Engineer: The target is a DUF424 domain-containing protein from unclassified Candidatus Bathyarchaeota: MSEVYLRTSKHGRDTLVAVCDAELLGQTLKGGRVPFKVSEEFYKGIPGNIEEAIEAMHHATICNLVGKRIVEAAIDKKLVHSKAVIYFGDTPHAQIVKL

The starting nanobody, numbered sequentially along its chain, is: EVQLVESGGGLVQPGRSLTLSCAASGFTFDESLLGWYRQAPGKQRELVAAIYGRAAASADSVKGRFTISRDNAKNSIYLQMNSLRPEDTALYYCAKLPAGTADPGDDGFYLYWGQGTQVTVSS

In silico complex, binder last:
């Protein structure tokens, strides 16, 4: 089974990489200020592993991550600061803008 | 119907400061990635600052001088621009950037921006 879903897309001059832990796709996460939907339209890209997602993030200008697996990996690689992580219950979410 | 309305632009002298404001409506503000783009004459539009939750970043060209902030109660973001330079002259756009918080079939996949507010830095 894949670890994550990875979607890469262009939006003007920006390259967006959206990654969700595979088991979260389509779920609505609770425990934040408002419900957070792990939307298929946004996150359902190719199935992949953490290494592939990290490589894609190095080439992105915007990263949007949801799930313990991918967010912890991004923190370990120093791509996101732990202070920038928002939690929906036990599920972390982080966005990274590389300007 | 995403709406982003910028204000606060104007003519200022080099070295001075200016605060831009953006009122947002038509989407879930608290979960959105928001930012400021600018477009100088003859150049392509560039992202200068972005914010999500408490996490904010500025482009290298304005790092240390421009600070983005948000007020979720007012559905607004701001750009504090300090130590302005002539090369900061541009039309500044408030923007909703692509993010994973969107409902199906909505604005989560698209970049939206307003009409812009002109900032002119000149002697």
């Amino acid at each position: 089974m894949s670890e994550v879903y990875l979607r890469t897309s262009k939006h003007g001059r920006d390259t967006l990489v959206a990654v969700c832990d595979a088991e979260l796709l389509g779920q609505t996460l609770k425990g934040g200020r408002v419900p957070f939907k792990v939307s298929e339209e946004f996150y359902k890209g190719i199935p992949g592993n953490i290494e592939e997602a990290i490589e894609a993030m190095h080439h992105a200008t915007i990263c949007n991550l949801v799930g313990k697996r991918i967010v912890e990996a991004a923190i370990d690689k120093k791509l996101v600061h732990s202070k920038a992580v928002i939690y929906f219950g036990d599920t972390p979410h982080a966005q990274i803008v590389k300007l | 119907e995403v709406q982003l309305v910028e204000s606060g632009g104007g003519l200022v002298q080099p070295g001075r400061s200016l605060t831009l404001s953006c009122a947002a409506s038509g989407f879930t503000f608290d979960e959105s990635l928001l930012g400021w783009y600018r477009q100088a004459p003859g150049k392509q539009r560039e992202l200068v600052a972005a914010i999500y939750g408490r996490a904010a970043a500025s482009a290298d060209s304005v790092k240390g001088r421009f600070t983005i902030s948000r007020d979720n109660a007012k559905n607004s973001i701001y750009l504090q621009m300090n130590s302005l330079r002539p090369e900061d002259t541009a039309l500044y756009y408030c923007a909703k950037l692509p993010a994973g918080t969107a409902d199906p079939g909505d604005d989560g996949f698209y970049l939206y921006w307003g009409q812009g507010t002109q900032v002119t830095v000149s002697s």

Analyst: All structures and outcomes here are computed predictions, not experimental measurements.

Engineer: I'm deciding whether to order the binder with phenylalanine 109 changed to methionine. Does it bind better or worse?

Analyst: Neither; it's predicted to be about the same, so the starting design stays the parent, our running best. In CDR3, methionine keeps the backbone hydrogen bond to target His11 and the packing against Glu41 and Phe42, losing Arg7. Another large nonpolar side chain apparently suffices.

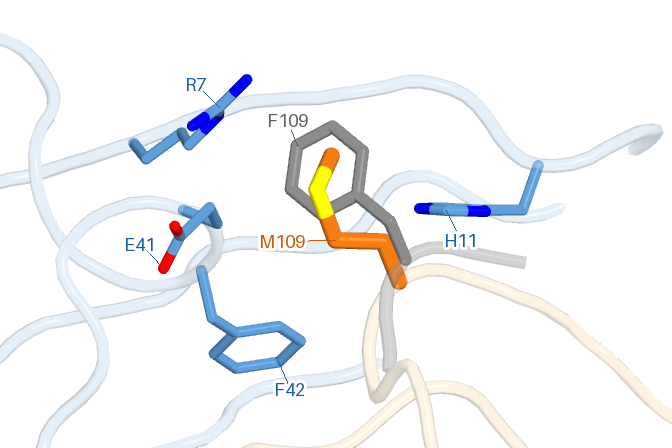
Phenylalanine 109 (gray, old) to methionine (orange, new), with target Arg7, His11, Glu41 and Phe42 in blue. The close-ups each come from a single predicted structure, whose polar contacts are dashed; only those that persist from model to model count as bonds in the text.

Engineer: Say whether glutamate 31 to leucine hurts or helps.

Analyst: It helps predicted binding greatly, and this becomes the parent. The CDR1 glutamate only grazes the target, whereas leucine packs against target Val34 and Phe88 and makes a backbone hydrogen bond to Gln95. That hydrophobic patch probably suits leucine better than a charge that is costly to bury.

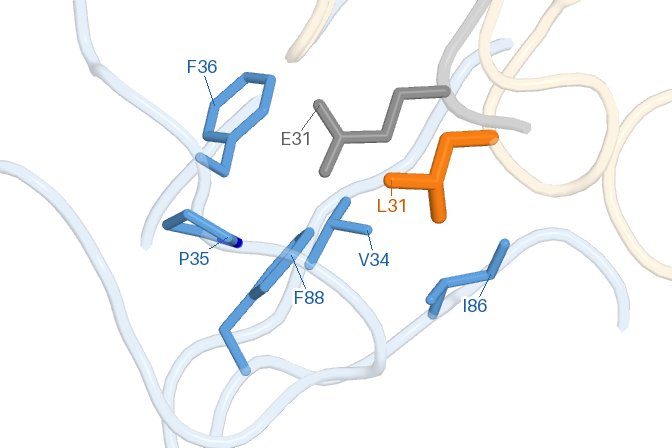
Glutamate 31 to leucine, near target Val34, Phe36, Ile86 and Phe88.

Engineer: Would leucine 31 to proline, with threonine 101 to glycine, make the binder better?

Analyst: Probably not; it looks far worse in the prediction. Proline touches target Ile86 but gives up leucine's packing and hydrogen bond, while the CDR3 glycine gains a backbone bond to target Lys37. Losing leucine is a plausible cause, though this round doesn't separate the mutations.

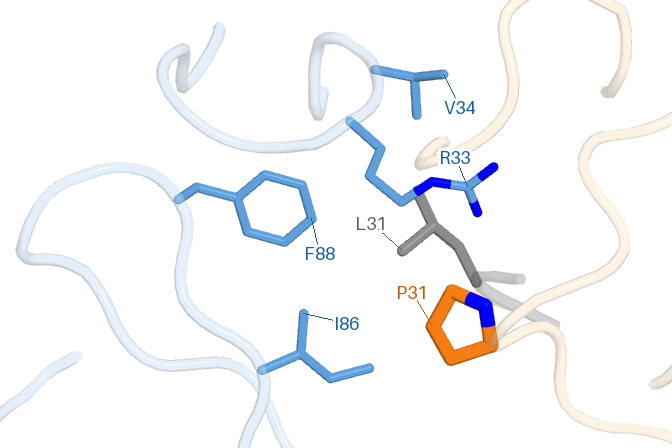
Leucine 31 to proline, near target Val34, Ile86 and Phe88.

Engineer: Does arginine 54 to tyrosine enhance binding?

Analyst: No, it reduces modelled binding. The CDR2 arginine bonds backbone to backbone with target Lys83, while tyrosine makes no lasting contact. Binder Tyr52 and Ala55 also lose some packing, and Leu31 its hydrogen bond, suggesting that the side chain influences how these loops sit.

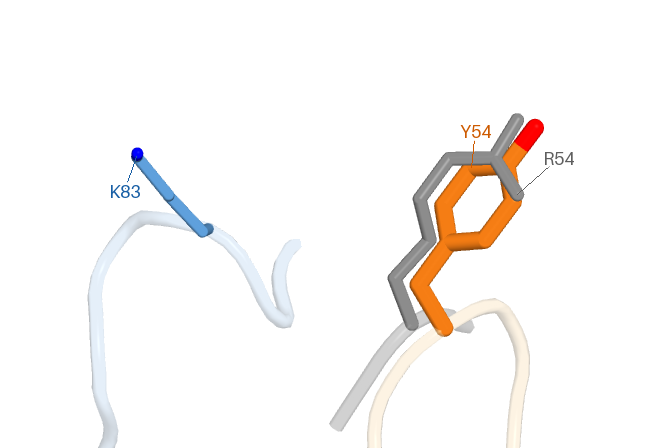
Arginine 54 to tyrosine, beside target Lys83.

Engineer: How does tyrosine 52 to arginine look for binding?

Analyst: Poor; predicted binding deteriorates sharply. This CDR2 tyrosine lies against target Ala84, Ile86, His93, Ala94 and Gln95, and hydrogen-bonds to His93. The arginine variant can't be placed reliably, perhaps because a flexible, charged chain is a poor substitute for a ring on this partly hydrophobic surface.

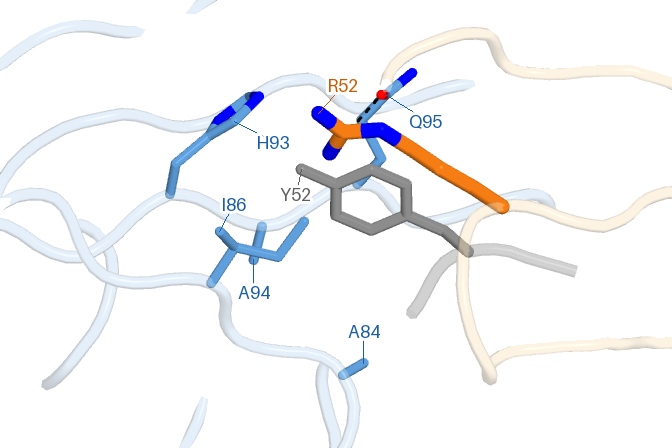
Tyrosine 52 to arginine, among target Ala84, Ile86, His93, Ala94 and Gln95.

Engineer: If I order tyrosine 52 to phenylalanine, should I expect better or worse binding than the parent's?

Analyst: Better; binding is predicted to improve, and the mutation is carried forward. The ring keeps the same packing partners and loses only the hydrogen bond to target His93. That bond may not repay the cost of taking the hydroxyl out of water.

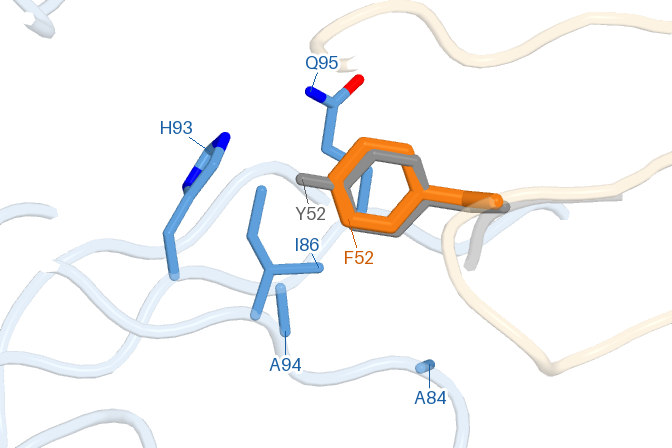
Tyrosine 52 to phenylalanine, with target Ile86, His93 and Gln95.

Engineer: Does phenylalanine 52 to valine hurt or help?

Analyst: It hurts computed binding badly. Of the ring's partners, valine keeps only target Gln95, and binder Arg54 and Phe109 lose backbone hydrogen bonds. Valine is hydrophobic too, but seems too short to cover this surface.

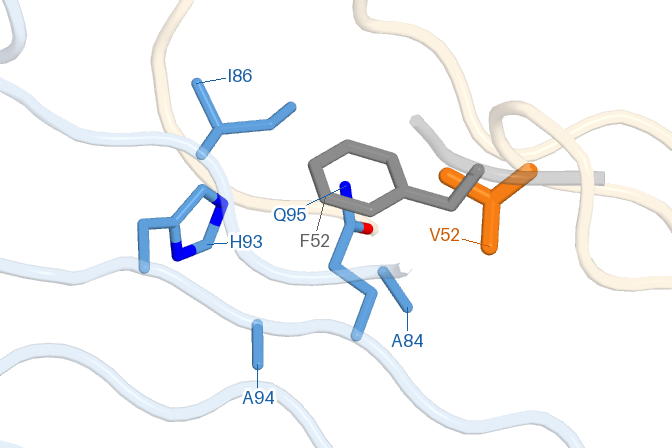
Phenylalanine 52 to valine, with target Ala84, Ile86 and Gln95.

Engineer: Would phenylalanine 52 to leucine improve the binder?

Analyst: Probably not; it's predicted to be far worse. No dependable bound arrangement emerges, so I can't describe leucine's contacts. The surface around target Ile86 and His93 may need a flat ring as well as nonpolar bulk.

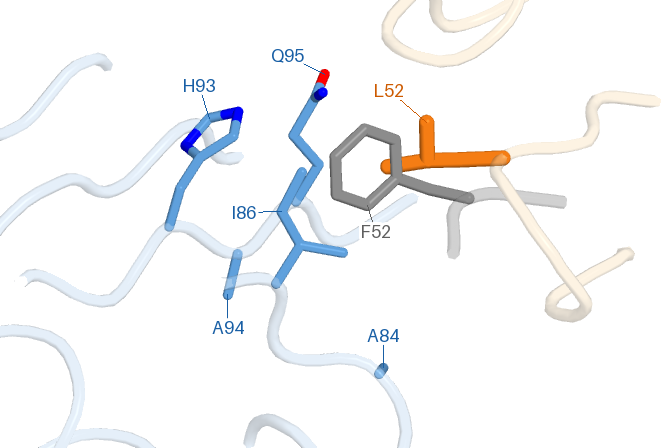
Phenylalanine 52 to leucine, with target Ile86, His93 and Ala94.

Engineer: Does aspartate 30 to asparagine enhance binding?

Analyst: No, it's expected to weaken it. The CDR1 aspartate rests against target Arg33 and forms a salt bridge with it, whereas asparagine hardly meets it. The two side chains are similar in size, so the negative charge is probably what matters.

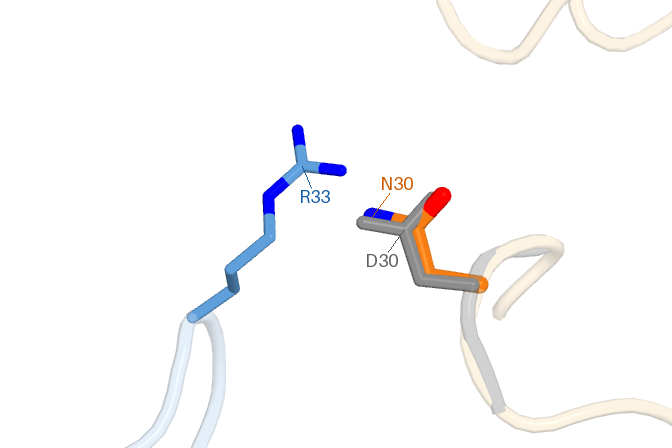
Aspartate 30 to asparagine, beside target Arg33.

Engineer: How do leucine 33 to arginine and phenylalanine 52 to arginine look together?

Analyst: Poor; modelled binding falls steeply. The parent's Leu33, in CDR1, lies against target Gln95 and Val97, next to the surface under the ring. The variant has no trustworthy placement. Arginine at 52 already does badly alone, so this says little about position 33.

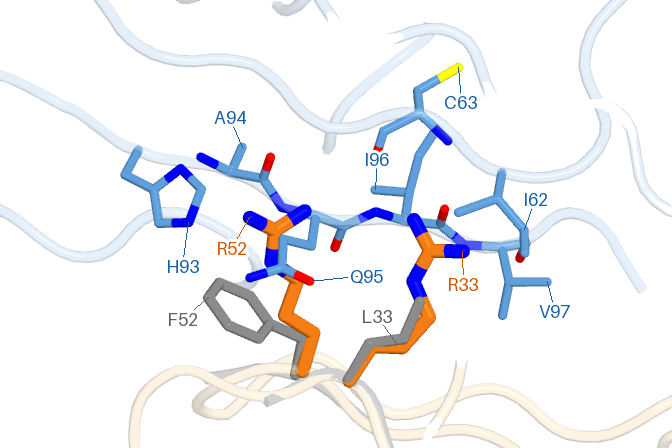
Leucine 33 and phenylalanine 52 to arginine, overlaid on the parent's pose, near target His93, Gln95 and Val97.

Engineer: I'm considering proline 98 to glutamine. Better or worse than the parent?

Analyst: Neither; predicted binding is about level, and the parent stays. This CDR3 position trades target His11 for Ile62. Binder Thr101 picks up target Phe42, while binder Phe109 loses its bond to His11 and its contact with Glu41. The gains and losses may cancel.

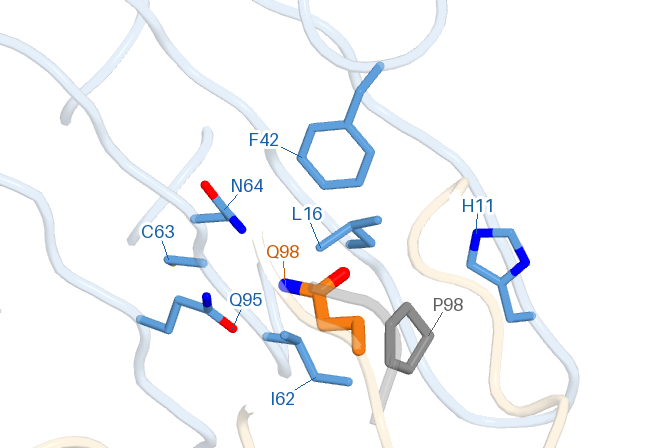
Proline 98 to glutamine, near target His11, Phe42 and Ile62.

Engineer: Tell me whether glycine 53 to alanine hurts or helps.

Analyst: It helps in the prediction and becomes the parent. Glycine only brushes the target, but alanine settles against target Ala84, and binder Arg54 gains packing with target Lys83. The added methyl probably fills a small gap and may also steady CDR2.

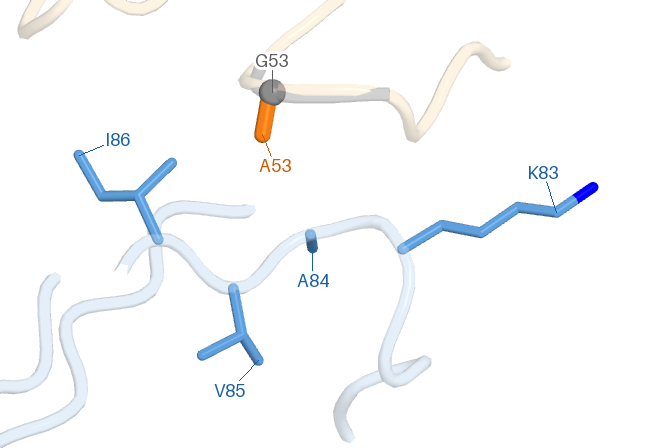
Glycine 53 to alanine, near target Lys83, Ala84, Val85 and Ile86.

Engineer: Would alanine 59 to threonine make the binder better?

Analyst: Probably not; computed binding looks unchanged, so alanine stays. Threonine packs against target Leu99, which the CDR2 alanine scarcely reaches, but an added contact need not bring a benefit.

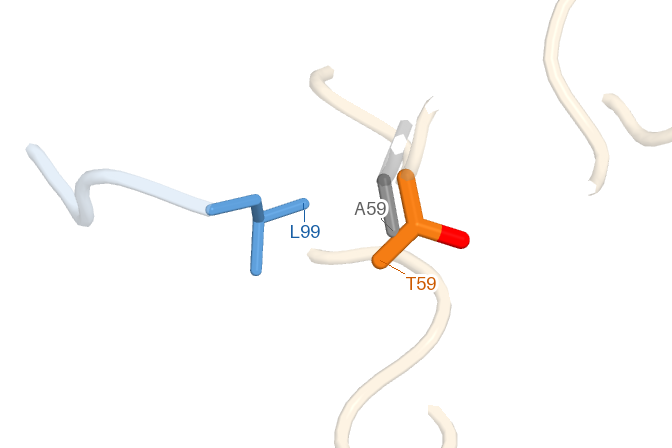
Alanine 59 to threonine, beside target Leu99.

Engineer: With Ala53 in the parent, does phenylalanine 52 to valine enhance binding?

Analyst: No, it greatly reduces predicted binding. Valine again holds only target Gln95. Binder Leu31 and Ala53 now reach target Ile86, but that apparently can't replace the ring.

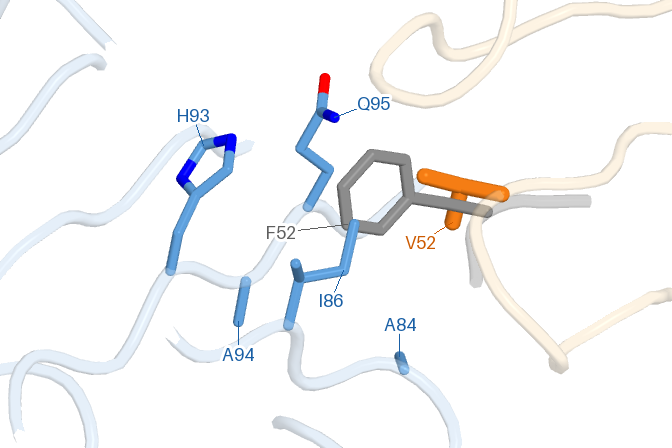
Phenylalanine 52 to valine, among target Ile86, His93 and Gln95.

Engineer: How does alanine 57 to asparagine, with glycine 108 to methionine, look?

Analyst: Promising: modelled binding improves, and both mutations join the parent. Position 57, in CDR2, only skims target Leu99 either way. In CDR3, methionine packs against target Glu41 and Phe42, where glycine offers almost nothing, and binder Phe109 regains Glu41. The contacts point toward methionine, but neither mutation is tested alone, so the credit belongs to the pair.

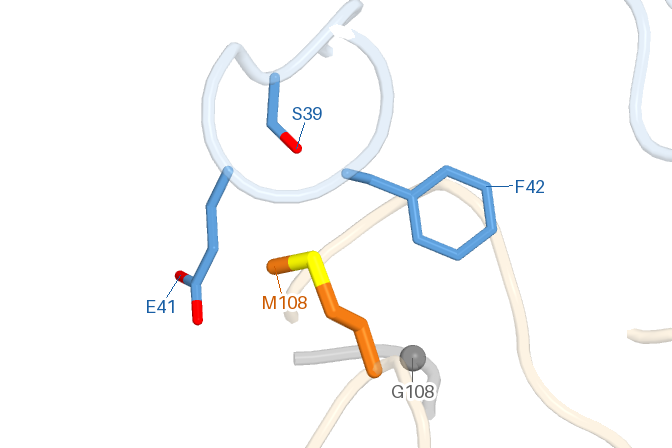
Glycine 108 to methionine, near target Ser39, Glu41 and Phe42.

Engineer: Suppose I order leucine 97 to phenylalanine. Does it bind better or worse?

Analyst: Neither; it's expected to bind about the same, and leucine stays. Both CDR3 side chains sit against target Ile62 and Val97, so leucine seems to supply enough hydrophobic contact already.

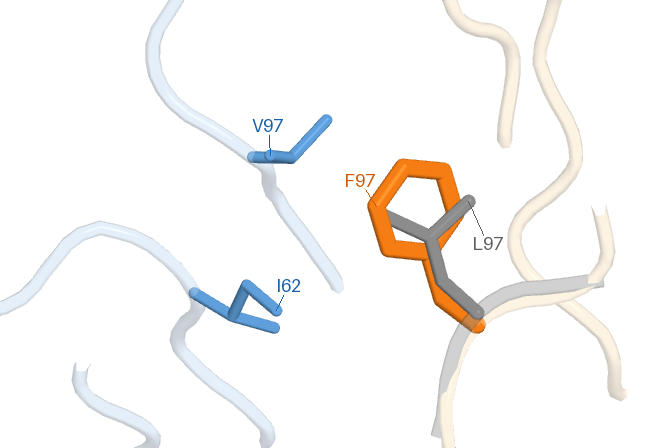
Leucine 97 to phenylalanine, beside target Ile62 and Val97.

Engineer: Say whether phenylalanine 52 to asparagine hurts or helps.

Analyst: It hurts predicted binding severely. Asparagine hydrogen-bonds to the backbone of target Gln95, but the ring's packing disappears, and binder Arg54 and Ala55 lose their backbone bonds to target Lys83. A polar contact seems a poor exchange for that broad fit.

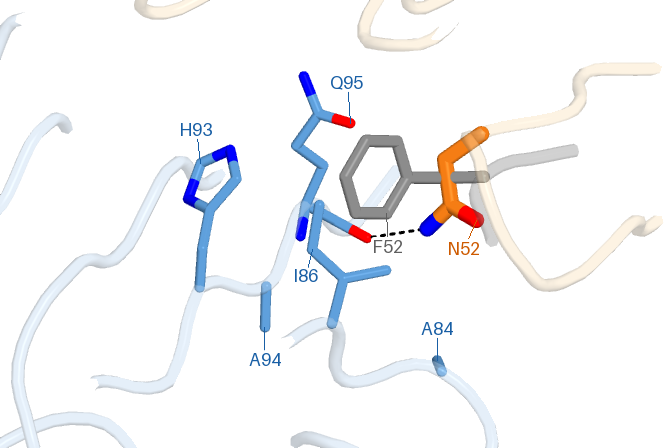
Phenylalanine 52 to asparagine, with target Ala84, His93 and Gln95.

Engineer: Would phenylalanine 52 to leucine improve the current parent?

Analyst: Probably not; the prediction is again far worse, with no credible docking to inspect. The mutations adopted since the earlier leucine round don't appear to lessen the need for a ring.

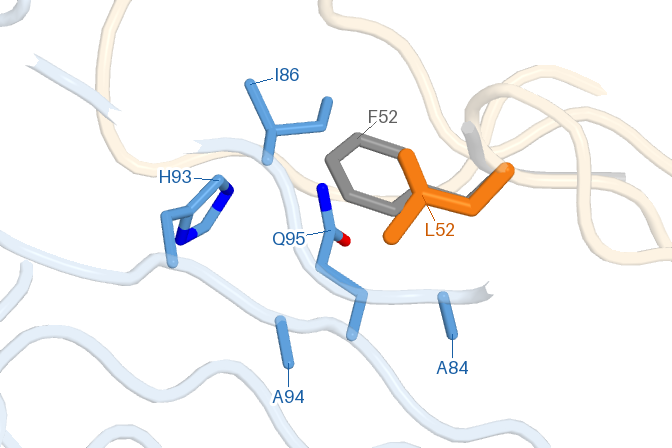
Phenylalanine 52 to leucine, among target Ala84, Ile86 and His93.

Engineer: Does alanine 99 to leucine enhance binding?

Analyst: No, computed binding drops. Either CDR3 residue makes only glancing contact with target Phe42, Asn64 and Gln95, so the contacts don't explain the loss.

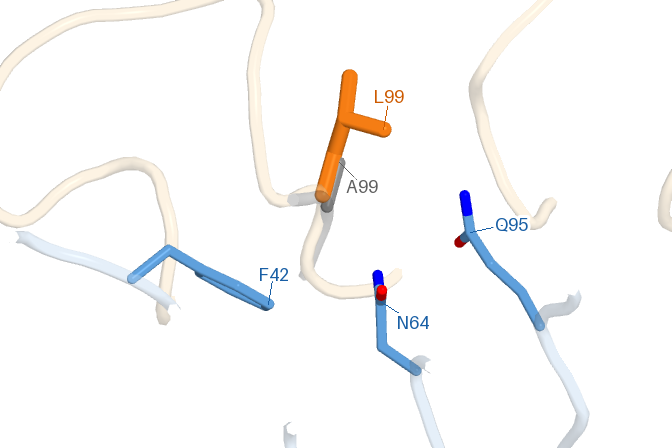
Alanine 99 to leucine, near target Phe42, Asn64 and Gln95.

Engineer: Which design ranks best overall?

Analyst: The one combining glutamate 31 to leucine, tyrosine 52 to phenylalanine, glycine 53 to alanine, alanine 57 to asparagine and glycine 108 to methionine. It's predicted to bind far better than the start, with a confidently modelled interface.

Its sequence is: EVQLVESGGGLVQPGRSLTLSCAASGFTFDLSLLGWYRQAPGKQRELVAAIFARAANSADSVKGRFTISRDNAKNSIYLQMNSLRPEDTALYYCAKLPAGTADPGDDMFYLYWGQGTQVTVSS

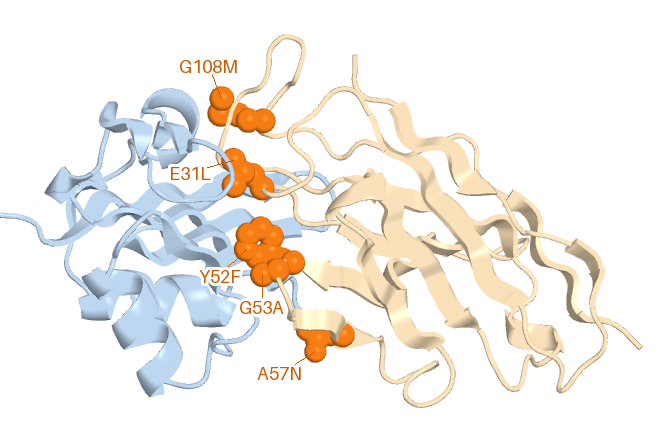
The whole final complex, with the target pale blue, the binder pale orange and side chains that differ from the start as orange spheres.

Engineer: What does this target want from a binder?

Analyst: The predictions favor an aromatic ring at binder position 52, preferably phenylalanine, covering target Ala84, Ile86 and His93 through Gln95. They also favor hydrophobic leucine at 31 against target Val34, Phe36 and Phe88, and a negative charge at 30 facing target Arg33. Beside the ring, they prefer alanine over glycine at 53 and arginine over tyrosine at 54, where CDR2 meets the backbone of target Lys83.

In CDR3, they favor sizeable nonpolar side chains at 108 and 109 against target Glu41 and Phe42, although binder Met108 is supported only together with Asn57. The alternatives tried at binder positions 59, 97, 98 and 109 make little difference.

Above all, the predictions argue against valine, leucine, asparagine or arginine at 52. They also disfavor glutamate at 31, asparagine at 30, leucine at 99, and proline at 31 paired with glycine at 101.